Changing a minibinder against an RskA domain protein

The target is a bacterial anti-sigma K factor RskA C-terminal domain-containing protein, possibly just one domain of it: MTKRRWRFAAAAIITLAAAGGVWRSCHTIGRVTAERDTLVARVEALEDTVATFLRAPTTQVIQIPVSTGGRVGSVTIFADSIRHRWLVRCDGLAPNARDQAYQLWFITDQGMATAAVMPMDQDKPMVIGLEMPGADQRVVGAAMSIEPRAGSATPTGPMVFRRLL

The starting binder has 73 residues: MKTYYVFIFKYDKDDEDEIYTLKEVSEEDLEKLKNAIKNGKIPKKYVEIREATTDKDKAVEAMLKYLKEKGLL

This is the structural model for those sequences.
Amino acid sequence: MTKRRWRFAAAAIITLAAAGGVWRSCHTIGRVTAERDTLVARVEALEDTVATFLRAPTTQVIQIPVSTGGRVGSVTIFADSIRHRWLVRCDGLAPNARDQAYQLWFITDQGMATAAVMPMDQDKPMVIGLEMPGADQRVVGAAMSIEPRAGSATPTGPMVFRRLL
Amino acid sequence: MKTYYVFIFKYDKDDEDEIYTLKEVSEEDLEKLKNAIKNGKIPKKYVEIREATTDKDKAVEAMLKYLKEKGLL
């Protein structure tokens, strides 16, 4: 192998490394841009949904402070009492163990009814829409507990919050 | 008789819950609410009227602005 062949080999390696760096930068920029656009779309959708709730004849928004895993967070309920729907936003909930989930409950005049089973595998905010039970069950409050991942028929784990509304 | 759209803030002193209500009320009921707040007749809660107007859009905008400032939107 002559010294000229080694110089061409070294130049080719440097060229391939530079091309790889450019390719990686282009992919990173594209991913970051797509993530930004997705987050903006999510924020706009939440604002539009809340604006629709606020135009109902009576609308209530309740921010409930909670503590999970020694962390301070909140559960915010956007309640449309006329259309019998809730939008629930959870912020700062600690991730669950693999065999557990947060379970949200309606407190009714007939007992506790499952609203949602929400596994928290990552530390991120969660928003969920809920339809209230039928007219024969009057919702008087909300609660959240930590339950087995498949959920429970009644609360069996630690209570995160309980509120009569 | 006028219909008011009222943005009401409540703070539950025991639970530390923050409660934001947008409510359609009569002029008579609005005056009852103002008097109850002024006379301290609403125990265990701090209550404040943040906006009271006959213009529904103005009331909705006031509440949306406050929710954004609180980071709830």

The site on the target combines a helical stretch from L46 to R55, a strand from T58 to P65, and nearby T76, F78, R89 and R163. The binder lays its second strand along the target's strand and its second helix against the helical stretch. All structures and outcomes here come from computation rather than measurement. Each design makes one change to the incumbent, the best binder so far, and is compared with it.

With D to T at position 15 applied, predicted binding is enhanced. In this binder loop, D15 forms a salt bridge and a backbone hydrogen bond with target R163, whereas T15 simply rests against it. These contacts do not explain the gain, but T15 joins the incumbent.

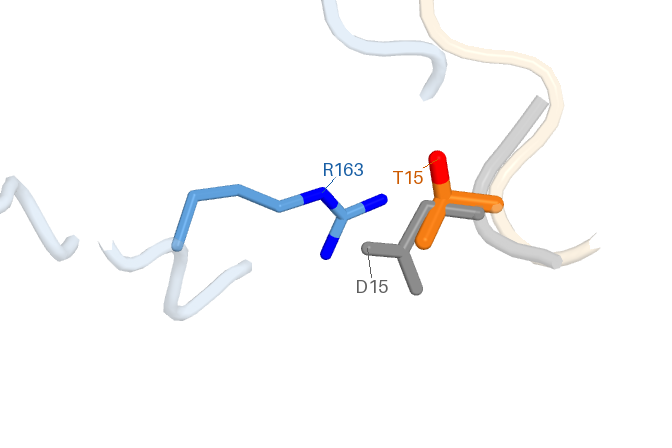
D to T at position 15 beside target R163, with the old side chain gray, the new one orange and target residues blue. These views use one predicted model apiece and draw its polar contacts as dashes; the text counts only contacts that most of the models share.

Modelling K to E at position 56 suggests poorer binding. From the binder's second helix, K56 lies against target R55 and hydrogen-bonds to its backbone. Glutamate cannot donate that bond and hardly reaches R55. A new contact between binder L64 and target V50 apparently fails to compensate.

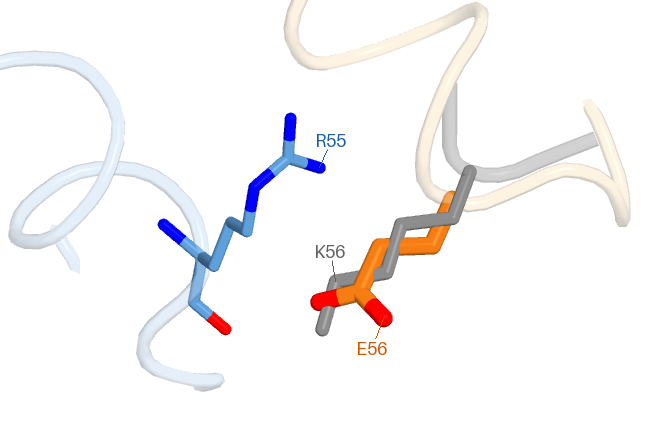
K to E at position 56, with target R55.

My read on L to E at position 72 is a probable loss in predicted affinity. Near the binder's end, L72 nestles against target Q63 and T76, its backbone bonding to R89. Glutamate hydrogen-bonds to the first two and forms a salt bridge with R89, but binder L73 loses target F78. The new bonds may not repay the cost of stripping water from a charge.

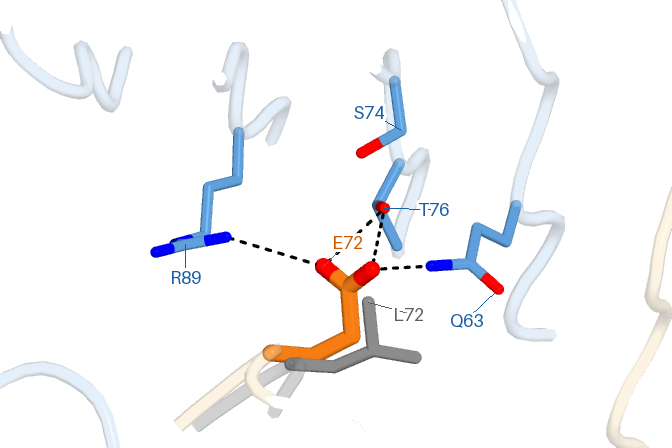
L to E at position 72, with target Q63, S74, T76 and R89.

With L to A at position 72, predicted binding is maintained. Alanine gives up target Q63 but keeps T76 and the backbone bond to R89, while the backbone of binder K70 picks up Q63. Bulk seems optional here. The incumbent keeps leucine.

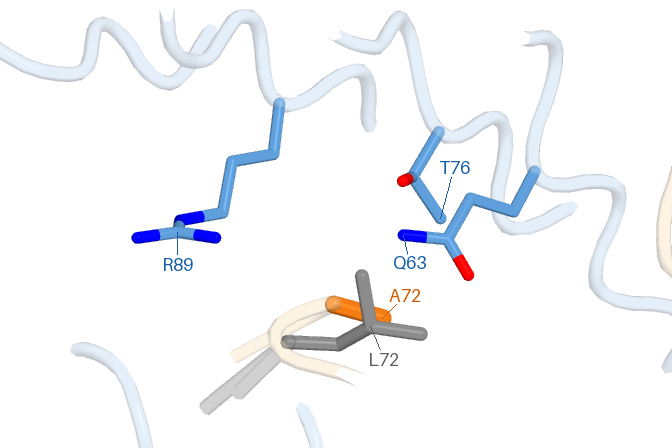
L to A at position 72, with target Q63, T76 and R89.

Modelling E to V at position 24 points to weaker binding. On the binder's strand, E24 makes a backbone hydrogen bond with target P57, which valine replaces with side-chain contact. Binder L22 and L72 also lose target L54 and T76, respectively, hinting at a looser fit.

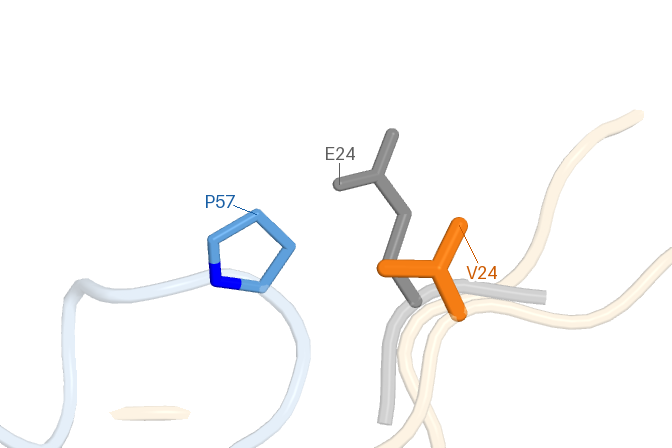
E to V at position 24, with target P57.

For E to G at position 16, my read is a gain in predicted affinity. Binder E16 only grazes target P65, and glycine only grazes Q63 and P65, so contacts offer little explanation. Added flexibility or one less negative charge may help at the start of the strand. G16 is carried forward.

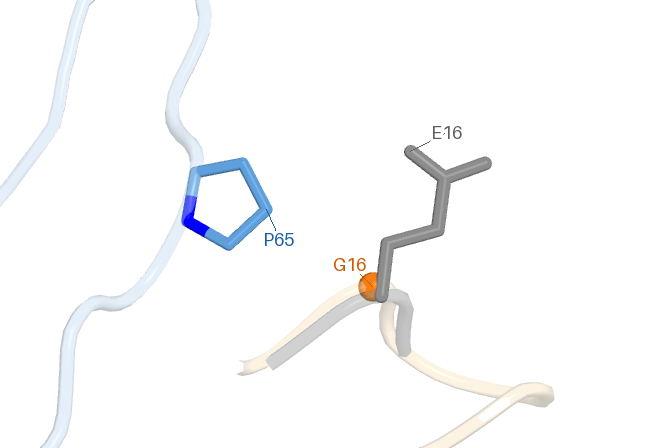
E to G at position 16, with target P65.

With E to P at position 18, predicted binding is sharply reduced. Binder E18 pairs backbone to backbone with target Q63, and with proline the complex cannot be modelled reliably. Proline lacks an amide hydrogen and fits strands poorly, so it likely disrupts the pairing.

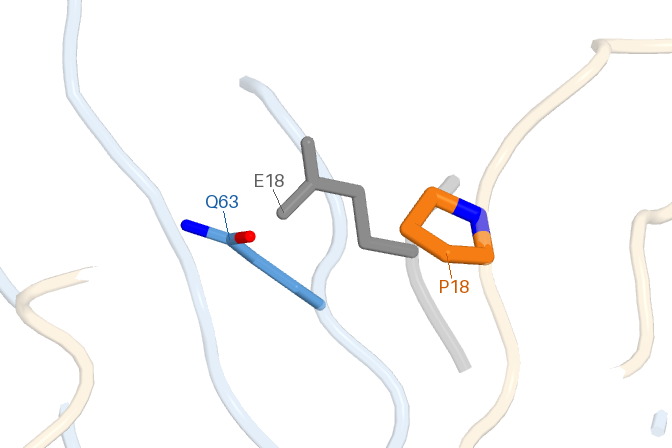
E to P at position 18, with target Q63.

Modelling L to H at position 22 suggests poorer binding. Leucine on the binder's strand leans on target L54. Histidine keeps the backbone bond to target T59 but trades L54 for a hydrogen bond to the backbone of A56. Although binder E24 gains contact with target P57, the hydrophobic pairing seems worth more.

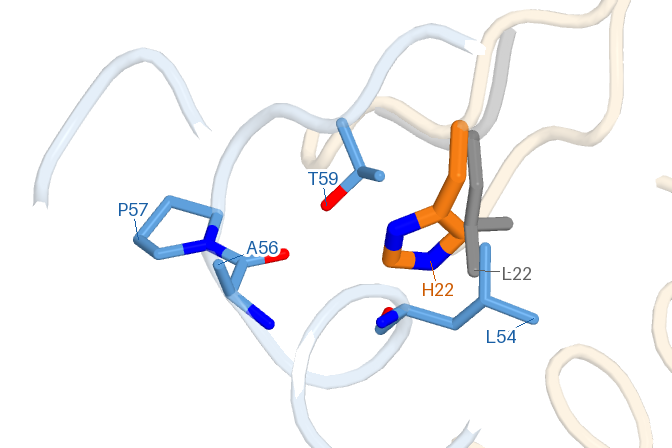
L to H at position 22, with target L54, A56, P57 and T59.

I read V to W at position 60 as a large loss in predicted affinity. Both side chains reach from the binder's helix to target L54 and R55, but with tryptophan the pose shifts. Binder L22 loses target L54, and binder K56 loses its hold on R55. The space is probably too small for the rings.

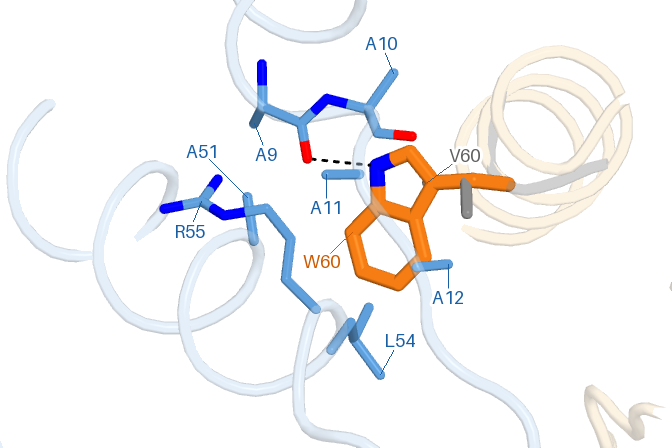
V to W at position 60, with the old binder overlaid on the new pose and target A9 to A12, A51, L54 and R55 drawn.

With E to N at position 24, predicted binding holds steady. Asparagine loses the backbone bond to target P57 and merely brushes it, while binder L73 loses target F78. That backbone bond therefore looks dispensable. E24 stays.

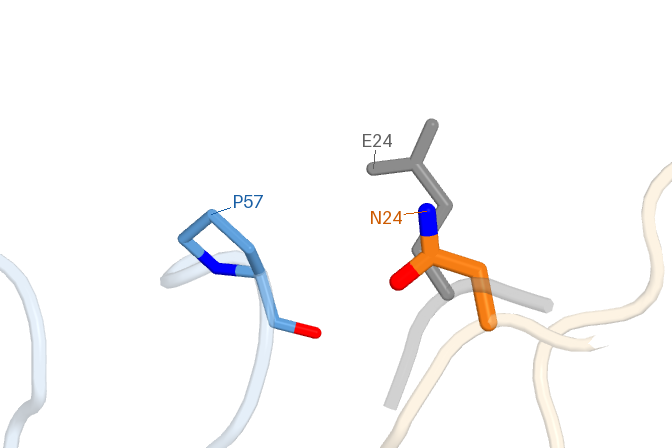
E to N at position 24, with target P57.

Modelling D to S at position 17 suggests far poorer binding. On the binder's strand, D17 sits against target I64 and R163 and forms a salt bridge with the arginine. Short, neutral serine yields no trustworthy binding arrangement. With D15 already gone, this remaining salt bridge to R163 may be an essential anchor.

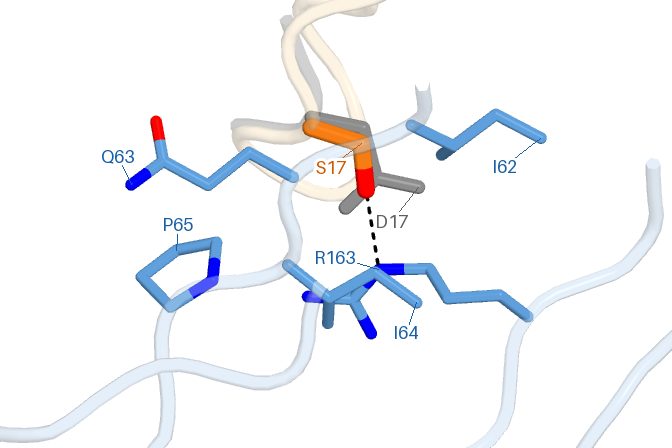
D to S at position 17, with target I62 to P65 and R163.

My read on E to L at position 24 is a drop in predicted affinity. Leucine loses the backbone bond to target P57 and scarcely contacts it. Asparagine loses that bond harmlessly, so the likelier lesson, shared with valine, is that this position prefers a polar side chain.

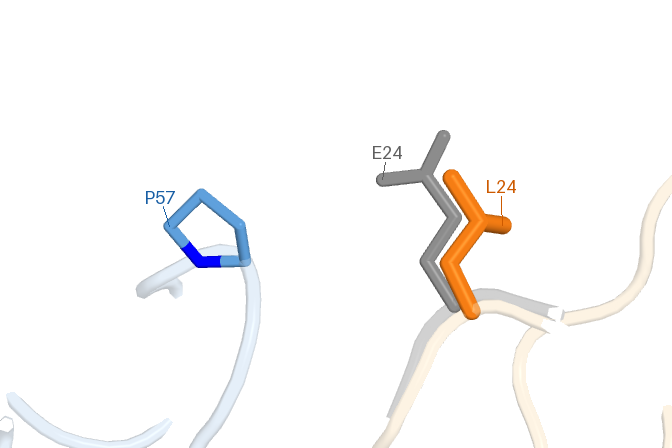
E to L at position 24, with target P57.

With E to K at position 18, predicted binding is enhanced. Lysine preserves the backbone pairing with target Q63, and binder Y20 gains a hydrogen bond to Q63. Lysine adds no contact itself, so the benefit may be indirect, perhaps from removing a negative charge. This design becomes the incumbent.

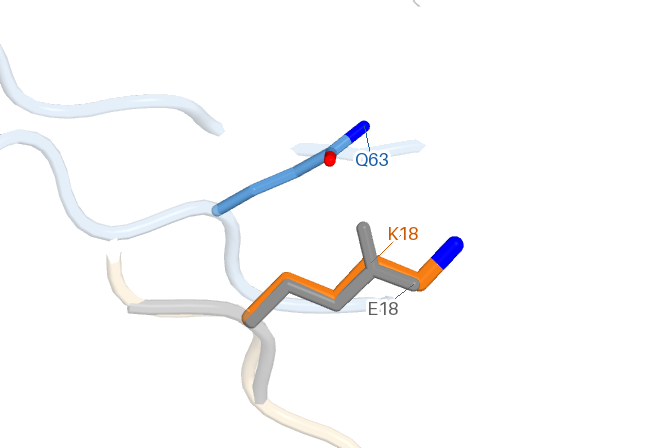
E to K at position 18, with target Q63.

Modelling K to Y at position 68 indicates weaker binding. Late in the binder's helix, K68 lies against target E47 and forms a salt bridge with it. Uncharged tyrosine finds no lasting partner, and binder L22 and E24 lose target L54 and P57, respectively. The charge pair plausibly helps seat the binder.

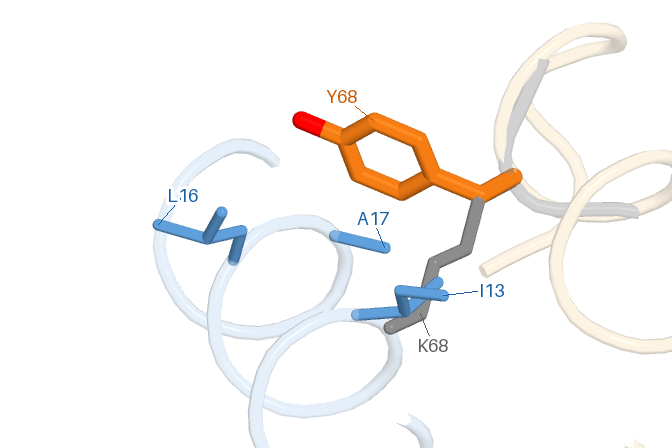
K to Y at position 68, with the old binder overlaid on the new pose and target I13, L16 and A17 drawn.

For L to I at position 73, I read no real difference in predicted affinity. The binder's last residue covers a hydrophobic patch of target L46, V50 and F78. Isoleucine does the same and also touches E47, while binder K18 settles against target Q63. Either shape seems to fit, and leucine stays.

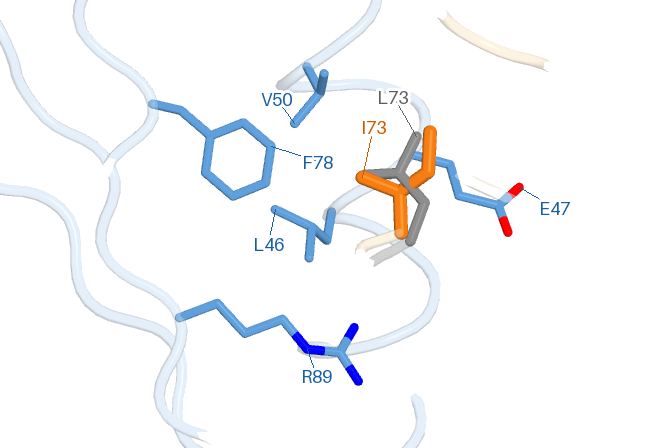
L to I at position 73, with target L46, E47, V50, F78 and R89.

With D to Y at position 57, predicted binding is reduced. From the binder's helix, D57 forms a salt bridge with target R55. Tyrosine makes no consistent contact, so the missing charge pair is the likely cause.

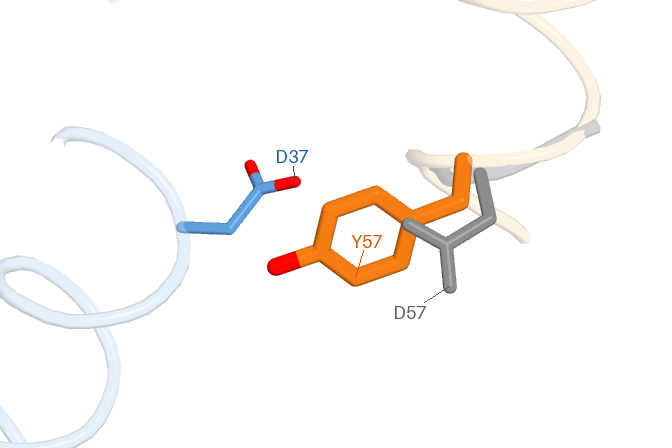
D to Y at position 57, with the old binder overlaid on the new pose and target D37 drawn.

Modelling D to E at position 14 suggests unchanged binding. Neither acid in this binder loop engages the target persistently, so the extra length presumably has nothing to act on. D14 stays.

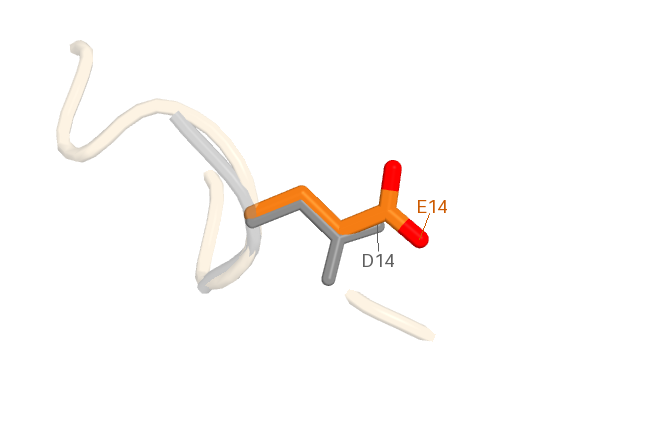
D to E at position 14, with no target residue near enough to draw.

My read on K to M at position 18 is probably no real difference in predicted affinity. Methionine keeps the backbone pairing with target Q63 and adds side-chain contact with it. Since a neutral residue matches lysine, positive charge seems unnecessary here. The incumbent keeps K18.

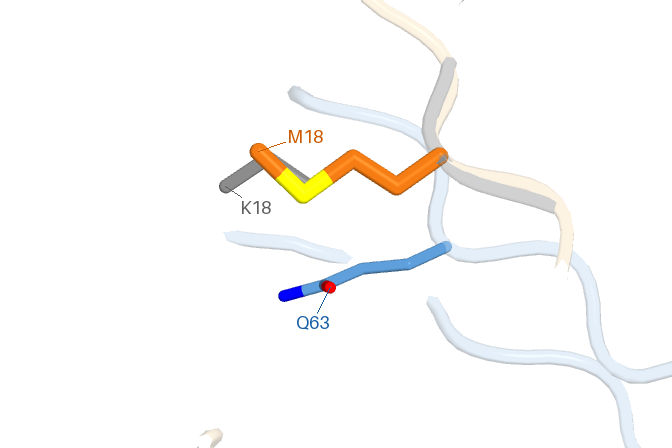
K to M at position 18, with target Q63.

The best design carries D to T at position 15, E to G at position 16 and E to K at position 18. It is predicted to bind far better than the starting binder, with a confidently modelled interface. Its sequence is: MKTYYVFIFKYDKDTGDKIYTLKEVSEEDLEKLKNAIKNGKIPKKYVEIREATTDKDKAVEAMLKYLKEKGLL

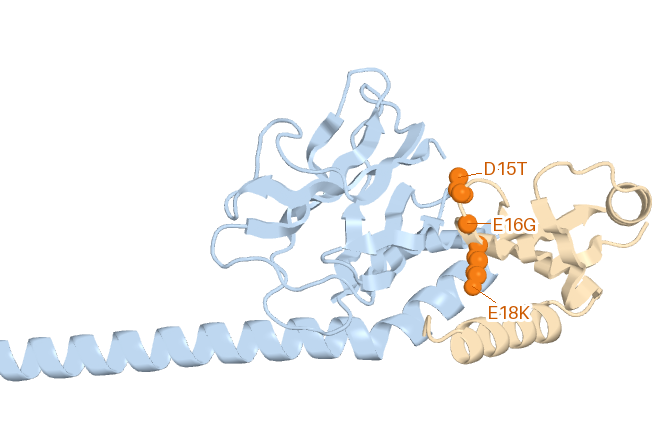
The whole final complex, with the target pale blue, the binder pale orange and side chains that differ from the start as orange spheres.

The predictions favor a binder whose strand pairs with the target's, through backbone bonds from positions 18, 20 and 22 to target Q63, V61 and T59. They favor hydrophobic cover for target L54, from leucine at 22 and a compact valine at 60, supported by the untested M63 and L64. Leucine or isoleucine at 73 suits the patch around target V50. Around these contacts, they favor binder D17 facing target R163, binder K56 and D57 facing target R55, and binder K68 facing target E47.

Elsewhere the models prefer threonine at 15, glycine at 16, lysine or methionine at 18 and a polar residue at 24. They argue against proline at 18, histidine at 22, valine or leucine at 24, a bulky ring at 60 and glutamate at 56 or 72. An available salt bridge is not always worth making: at 15 and 72, neutral residues are predicted to do better.